# Antibody Fv mutations at a helical site on a TrmB family regulator

A glutamine on a target helix, ringed by the antibody's heavy-chain loops, marks the centre of this site on a TrmB family transcriptional regulator from Eubacteriales. All structures and binding changes here are predicted, not measured.

Target sequence: MKAQFITAEEVQDVLGVSRSKAYQIVQGMNRELKAQGFITISGKCPIAYFRKKFYGLEFDQNDRITPAPCSA

Starting Fv: VH: QVQLVQSGAEVKKPGASVKLSCKASGFTFTNYNISWVRQAPGQGLEWMGEIGPEYNIPNYAQKFQGRVTITADTSTSTAYMELSSLRSEDTAVYYCARNALYFDSSTPYGITFLLDSWGQGTLVTVSS VL: DIQMTQSPSSLSASVGDKVTITCHASQGIGGALAWYQQKPGKAPKPLIYAASNLQSGVPSRFSGGGSGADYTLTISSLQPEDFATYYCQQDGKDPWTFGQGTKVEIK

Predicted structure:
């Protein structure tokens, strides 16, 4: 099954940030999407938009995030 | 103009609790995390934790876990910090500060955080 | 926790001097570093974010640099209003931590 959204908990895991900062990041992305006229869902963000903001992250064939190969 | 106005100075005895307030104006309160930072007399700055006001999601530095409670009231645009079991080493100026998120392509992950606006500080004195 | 160590802890300088303050993190922080200026009795004021970006309204005599675990704040020509204490702060890992401060005094 292909993921359509990334949750704040998944953002926390991928970016290594606290839960409060993960929610702040998702809120920030959703605020940008709302300003463009999109409907957003609280606590998660379209994974395509997350991918746009965080280059260098890798996604598997199900659009799930894997550790970036260039961690240096 | 962005403002964070803090409650007045407090004098407490060891073992008591203190609850400080931080009233925000000039910005959309729910768009920013609010951090609390303290400074003991003649000492440096120590981050205590923060609150995300939209969902009331706190994050505490482990040193303060179990003694600190940080909350927000979105109807009054006010953040609160309560510190319990006070000791003399808790004597400090306590600041609230706005934690701004920037999406910035100059960093490896395209984000940065900044404490971009600070309250005036609240002196809490703990003495027997 | 990431420990931030500033050097020097204090310095005396004259107006017009070039001042360099260093900040060492106990592990790499990927440029997630801010600098703050604090004058006595006042709240800290942000100067630099993400290691090298000047905050709006900060004079161009301030600059930041470094990468990995080692960072610098430079004041190219010290002015009377620059006598203050300067703090570095990492925002790469919770808890956020500050350096112990560098006091810049008039000579």
């Amino acid at each position: 099954m292909k993921a359509q959204f990334i949750t704040a908990e998944e953002v926390q895991d991928v970016l290594g940030v606290s839960r409060s900062k993960a929610y702040q990041i998702v809120q920030g992305m959703n605020r940008e999407l709302k300003a463009q006229g999109f409907i957003t869902i609280s606590g998660k963000c379209p994974i395509a938009y997350f991918r746009k903001k965080f280059y260098g992250l890798e996604f598997d064939q199900n659009d799930r995030i894997t550790p970036a190969p260039c961690s240096a | 103009q962005v403002q964070l106005v803090q409650s007045g100075a407090e004098v407490k005895k060891p073992g008591a609790s203190v609850k400080l307030s931080c009233k925000a104006s000039g910005f959309t309160f729910t768009n920013y995390n609010i951090s609390w930072v303290r400074q003991a007399p003649g000492q440096g700055l120590e981050w205590m934790g923060e609150i995300g006001p939209e969902y009331n999601i706190p994050n505490y530095a482990q040193k303060f876990q179990g003694r600190v409670t940080i909350t927000a009231d979105t109807s009054t645009s006010t953040a609160y910090m309560e510190l319990s079991s006070l000791r003399s080493e808790d004597t400090a100026v306590y600041y609230c500060a706005r934690n701004a998120l920037y999406f910035d392509s100059s960093t490896p992950y395209g984000i940065t955080f900044l404490l971009d606006s600070w309250g005036q500080g609240t002196l809490v004195t703990v003495s027997s | 926790d990431i420990q931030m160590t500033q050097s020097p802890s204090s310095l005396s300088a004259s107006v017009g001097d070039k001042v360099t303050i260093t900040c060492h993190a106990s592990q790499g922080i990927g440029g997630a570093l801010a600098w703050y200026q604090q004058k006595p009795g006042k709240a800290p004021k942000p100067l630099i974010y993400a290691a090298s970006n000047l905050q709006s309204g900060v004079p161009s005599r301030f600059s930041g640099g470094g990468s990995g675990a080692d960072y610098t704040l430079t004041i190219s020509s010290l002015q009377p209003e620059d006598f203050a204490t300067y703090y570095c702060q990492q925002d790469g890992k919770d808890p956020w931590t500050f350096g112990q401060g560098t006091k810049v005094e008039i000579k």

That glutamine is target Q24, with K21 and R31 on either side along the helix and a hydrophobic patch around I25 and F54 nearby. Numbering is sequential within each chain, and antibody residues are labelled heavy or light. Each round is compared with the parent sequence, the best design so far, and mutations carry forward only where stated.

## The central helix and its flanks

Round 1 combines heavy Y109R and light D94S. In short, binding is likely worse. Heavy Y109 rests against target F54, whereas arginine only grazes the patch. Light S94 loses the aspartate's hydrogen bond to target S18 and salt bridge to K21. Either change could be responsible.

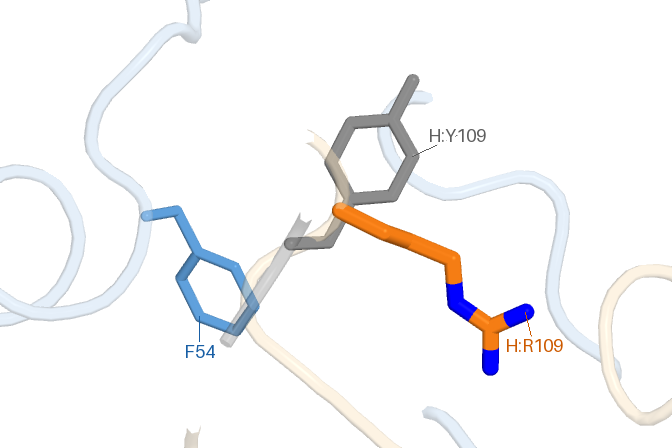
Heavy Y109R beside target F54, with the old side chain gray, the new one orange and the target blue. These views use one predicted model apiece and draw its polar contacts as dashes; a bond that most other predictions lack is treated as absent in the text.

Round 2 introduces heavy N33Q and N99R, and the modelled interface is far less stable. In the parent sequence, both asparagines hydrogen-bond to target Q24, heavy N99 through its backbone. The variant cannot be placed reliably, so crowding by the longer side chains is only an inference.

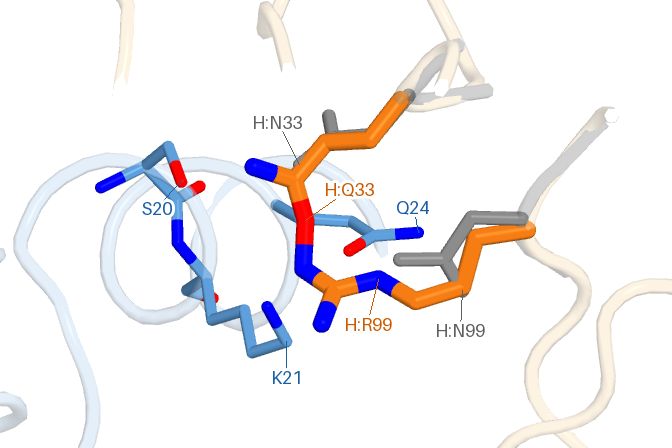
Heavy N33Q and N99R, laid onto the parent pose, with target S20, K21 and Q24.

Round 3 pairs heavy L101Q with I111R. Predicted affinity is compromised. Heavy L101 lies against target Q24 and I25, and heavy I111 against I25 and F54. Polar replacements probably suit this largely hydrophobic surface poorly, although their contacts are uncertain.

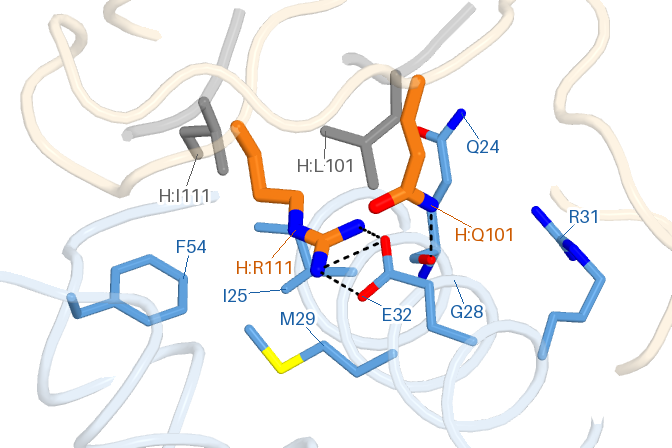
Heavy L101Q and I111R near target Q24, I25, R31 and F54.

Round 4 makes heavy N31D and G52N. With these in place, the target is predicted to be engaged better than by the parent sequence. Heavy D31 in CDR-H1 turns a hydrogen bond with target R31 into a salt bridge. In CDR-H2, where glycine makes no lasting contact, heavy N52 meets target S20 and hydrogen-bonds to Q27. Heavy N33 also gains a bond to the target S20 backbone, while heavy E50 loses its bond to that serine. Charge pairing and a filled gap may both help, and both mutations are kept.

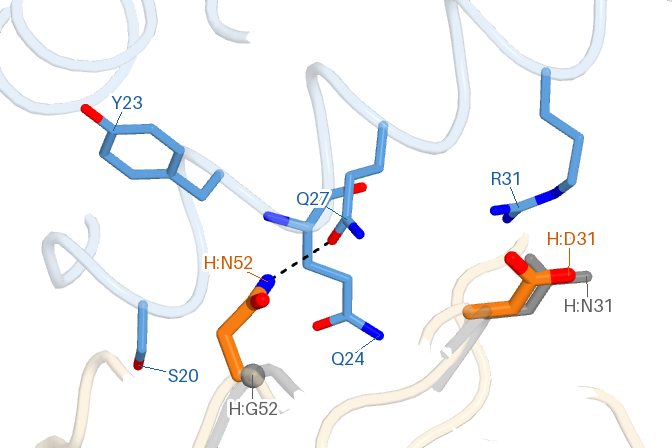
Heavy N31D and G52N with target S20, Q27 and R31.

## The CDR-H2 face and neighbouring loops

Round 5 combines heavy Y55F and light D94T. Put briefly, much worse binding is expected. Heavy Y55 lies against target Y23 and Q27 and hydrogen-bonds to S42 and the G43 backbone, while light D94 pairs with target K21. The mutations remove a hydroxyl and a negative charge, but no dependable pose shows which loss matters.

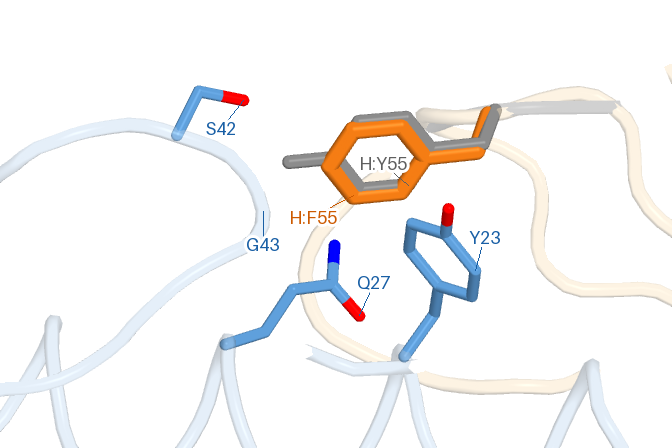
Heavy Y55F with target Y23, Q27, S42 and G43.

Round 6 brings together heavy Y55F, heavy F103Y and light G28V. The predicted interface is less stable. Heavy F55 keeps its ring contacts but loses both hydrogen bonds. Heavy F103 spans target G28, M29, E32 and K53, whereas tyrosine retains only the last two, suggesting that the added hydroxyl fits poorly against the helix. Heavy L101 also slips off target Q24. Light position 28 makes no consistent contact in either form.

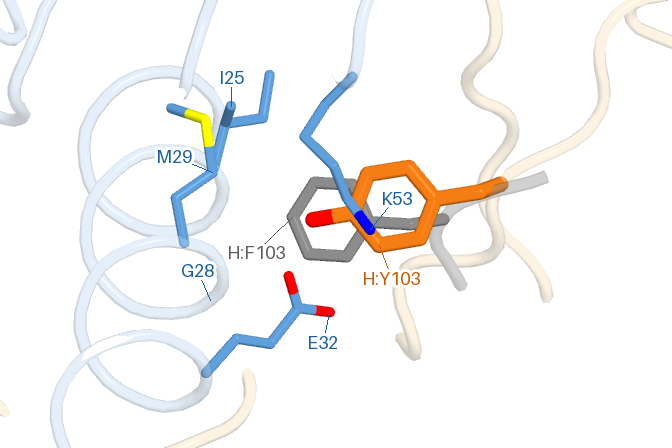
Heavy F103Y with target G28, M29, E32 and K53.

Round 7 introduces heavy N33H and P58G. Computed affinity is severely compromised. Heavy N33 bonds to both target Q24 and the S20 backbone, while heavy P58 only brushes S20. The new arrangement is uncertain; histidine may be too bulky for those bonds, and glycine may loosen CDR-H2.

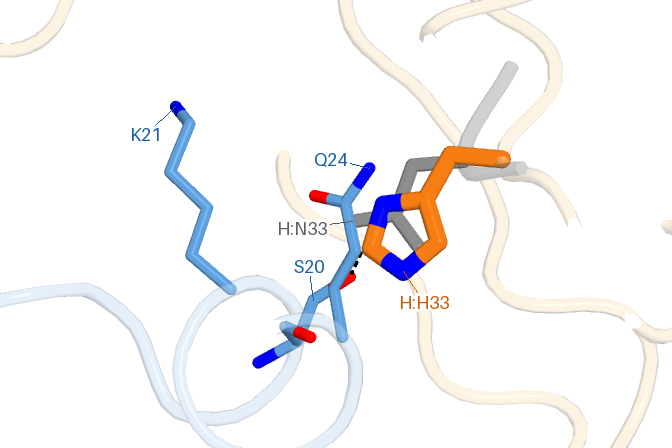
Heavy N33H with target S20, K21 and Q24.

Round 8 makes heavy D31K and I57P, and modelled engagement is far poorer than with the parent sequence. Lysine puts a positive charge where aspartate pairs with target R31. Proline replaces a side chain covering target R19, S20 and Y23 and restricts the backbone. Either could be disruptive, but the variant's contacts are unresolved.

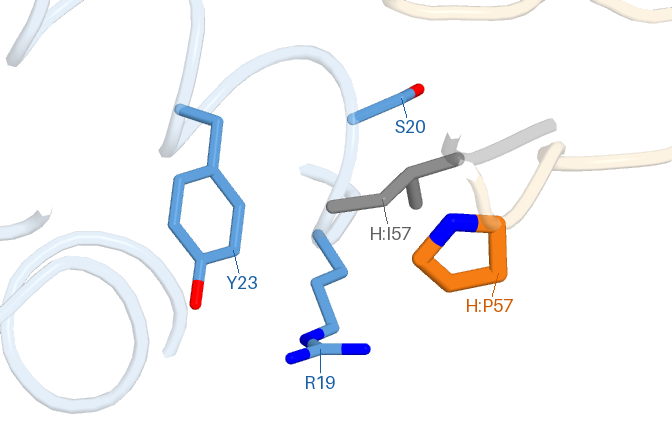
Heavy I57P with target R19, S20 and Y23.

Round 9 combines heavy Y55F, Y109F and I111F. In brief, predicted binding is about unchanged. Heavy F55 again loses its hydrogen bonds, and heavy F109 largely withdraws from target L15, F54 and L57. Heavy F111, however, keeps target I25 and F54 and adds L15, while heavy E50 regains its bond to target S20. These gains may offset the losses. The hydroxyl of heavy Y55 appears dispensable, at least in this combination.

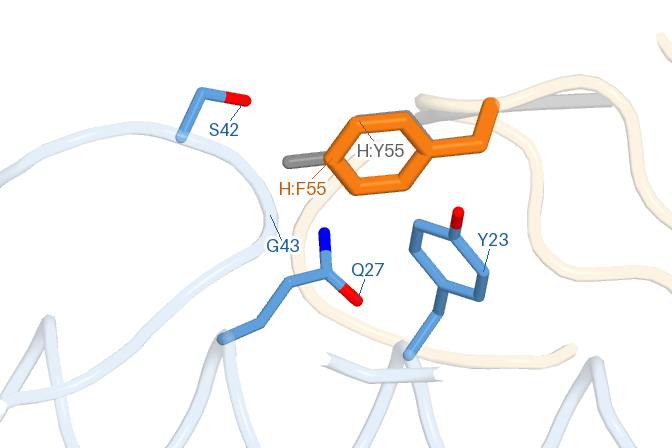
Heavy Y55F beside target Y23, Q27, S42 and G43.

## CDR-H1 and the target arginine

Round 10 introduces heavy D31R, N33Y and Y55D. The computed interface is much less stable. No reliable pose emerges, but the parent contacts suggest three possible costs: repulsion from target R31, a large ring crowding Q24, and the loss of aromatic packing against Y23.

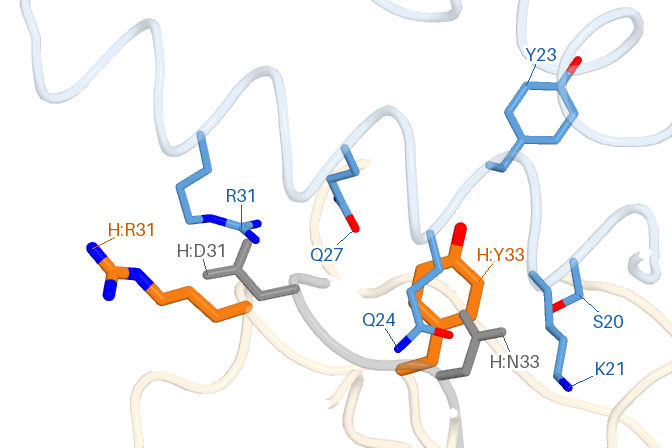
Heavy N33Y and D31R with target S20, Q24, Q27 and R31.

Round 11 pairs heavy Y32E with Y109L. Predicted affinity is improved. Heavy Y32 hardly reaches target Q24, whereas glutamate hydrogen-bonds to it and forms a second salt bridge to R31. Heavy L109 only skims the hydrophobic patch that tyrosine covers. The pose shifts, and heavy N99 loses its bond to target Q24. The new polar contacts plausibly outweigh these losses, although neither mutation is tested alone. Both enter the parent sequence.

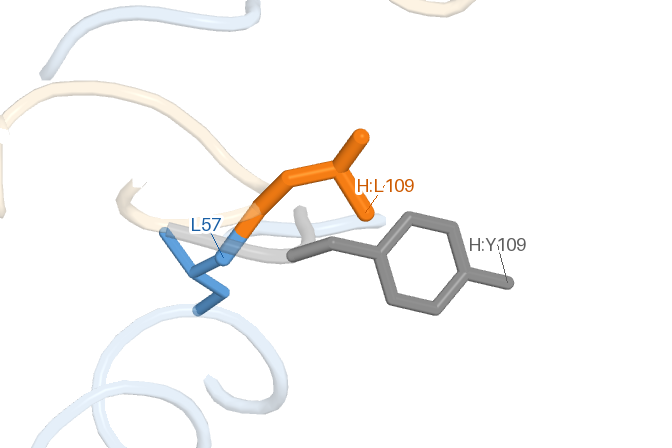
Heavy Y109L near target L57, with the old binder laid onto the new pose.

## Aromatic contacts and the CDR-H3 surface

Round 12 makes heavy Y55V, P58I and L101K. The target is expected to be engaged far less well than by the parent sequence. In a shifted pose, heavy V55 keeps target Y23 but loses Q27 and S42. Heavy K101 still lies along target Q24 and I25, but brings its charge close to R31, which probably repels it. Heavy position 58 remains peripheral. New hydrogen bonds from heavy E50 and E54 apparently do not compensate.

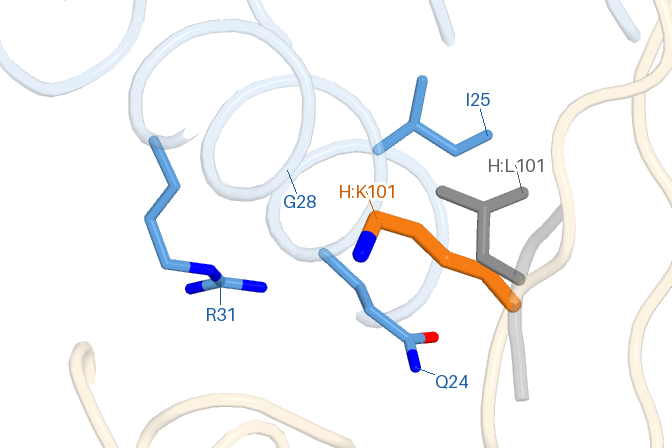
Heavy L101K with target Q24, I25, G28 and R31.

Round 13 combines heavy Y55W and P108I. The short prediction is little or no change in binding. Tryptophan keeps target Y23, gives up Q27, and lies against S42 and G43 in place of the tyrosine's hydrogen bond. Heavy E54 gains bonds to target Q27 and S42. Heavy I108 loses a marginal contact with target L57, and heavy F113 leaves I25. The exchanges seem to balance.

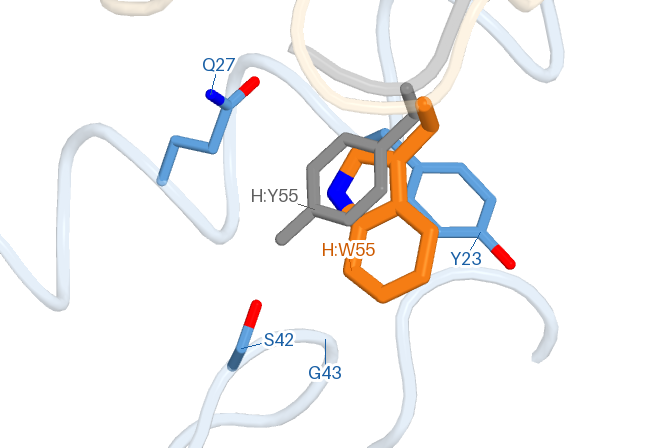
Heavy Y55W with target Y23, Q27, S42 and G43.

Round 14 introduces heavy F103A and F113Y, and the interface is modelled as far less stable. Alanine loses all the packing of heavy F103 against target G28, M29, E32 and K53. Heavy Y113 holds target K21 but no longer Q24 or I25. The pose moves, and although heavy E50 and E54 gain hydrogen bonds, the lost packing probably dominates.

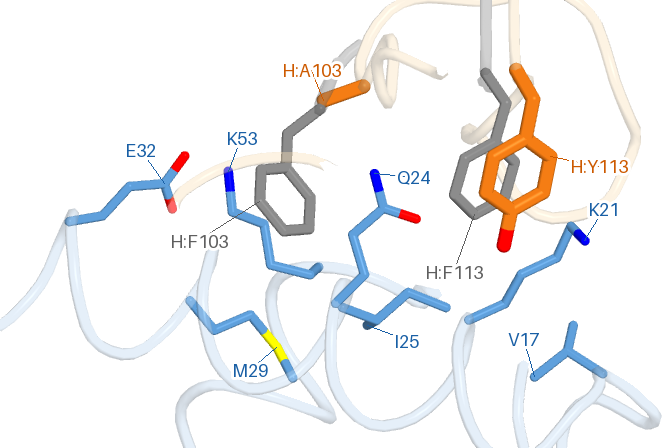
Heavy F103A and F113Y with target K21, Q24, I25, M29, E32 and K53.

Round 15 combines heavy P108I, heavy I111P and light W96S. Computed affinity is improved. Heavy P111 preserves the nonpolar contact with target I25 and F54, while heavy I108 stays clear of the target. Light S96 loses the tryptophan's contact with target K21. As the pose shifts, light D91 replaces light D94 as that lysine's salt-bridge partner, and heavy N59 loses its bond to target S18. Removing the bulky ring may let light D91 approach, but the contacts do not clearly explain the gain. All three mutations are kept.

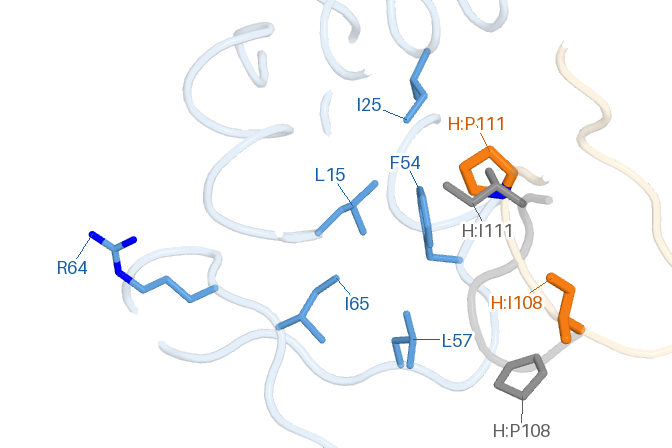
Heavy I111P and P108I with target L15, I25, F54 and L57.

## The whole interface

The best design is that of round 15, carrying heavy N31D, Y32E, G52N, P108I, Y109L and I111P with light W96S. It is predicted to bind far better than the starting Fv, and its interface is modelled with confidence.

Final Fv: VH: QVQLVQSGAEVKKPGASVKLSCKASGFTFTDENISWVRQAPGQGLEWMGEINPEYNIPNYAQKFQGRVTITADTSTSTAYMELSSLRSEDTAVYYCARNALYFDSSTILGPTFLLDSWGQGTLVTVSS VL: DIQMTQSPSSLSASVGDKVTITCHASQGIGGALAWYQQKPGKAPKPLIYAASNLQSGVPSRFSGGGSGADYTLTISSLQPEDFATYYCQQDGKDPSTFGQGTKVEIK

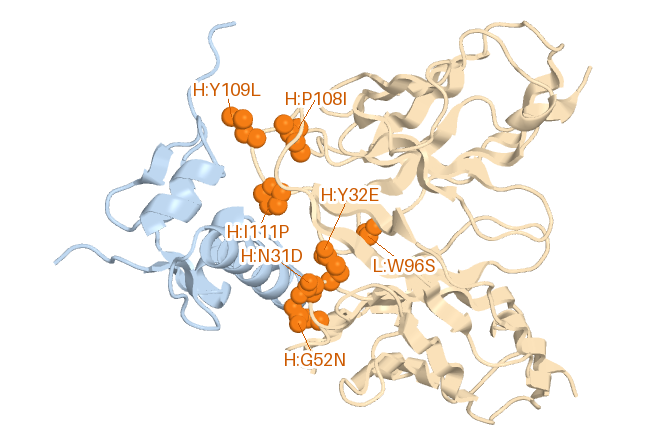
The final complex, with the target pale blue, the binder pale orange and side chains that differ from the start as orange spheres.

The predictions favor acidic partners for the target's positive charges: heavy D31 and E32 at R31, and heavy E50 with a light CDR-L3 aspartate at K21. They favor compact hydrogen-bonding residues, heavy N33, N52 and N99, around target S20, Q24 and Q27. Nonpolar side chains suit the rest, with phenylalanine at heavy 103 and 113, leucine at 101, isoleucine at 57, and proline or another hydrophobic residue at 111. Heavy 55 appears to need an aromatic ring against target Y23, though not necessarily tyrosine.

Because every round changes several residues, these assignments remain inferences. The predictions disfavor combinations that put positive charge at heavy 31, 101 or 111, enlarge heavy 33, or remove the ring at heavy 55 or 103.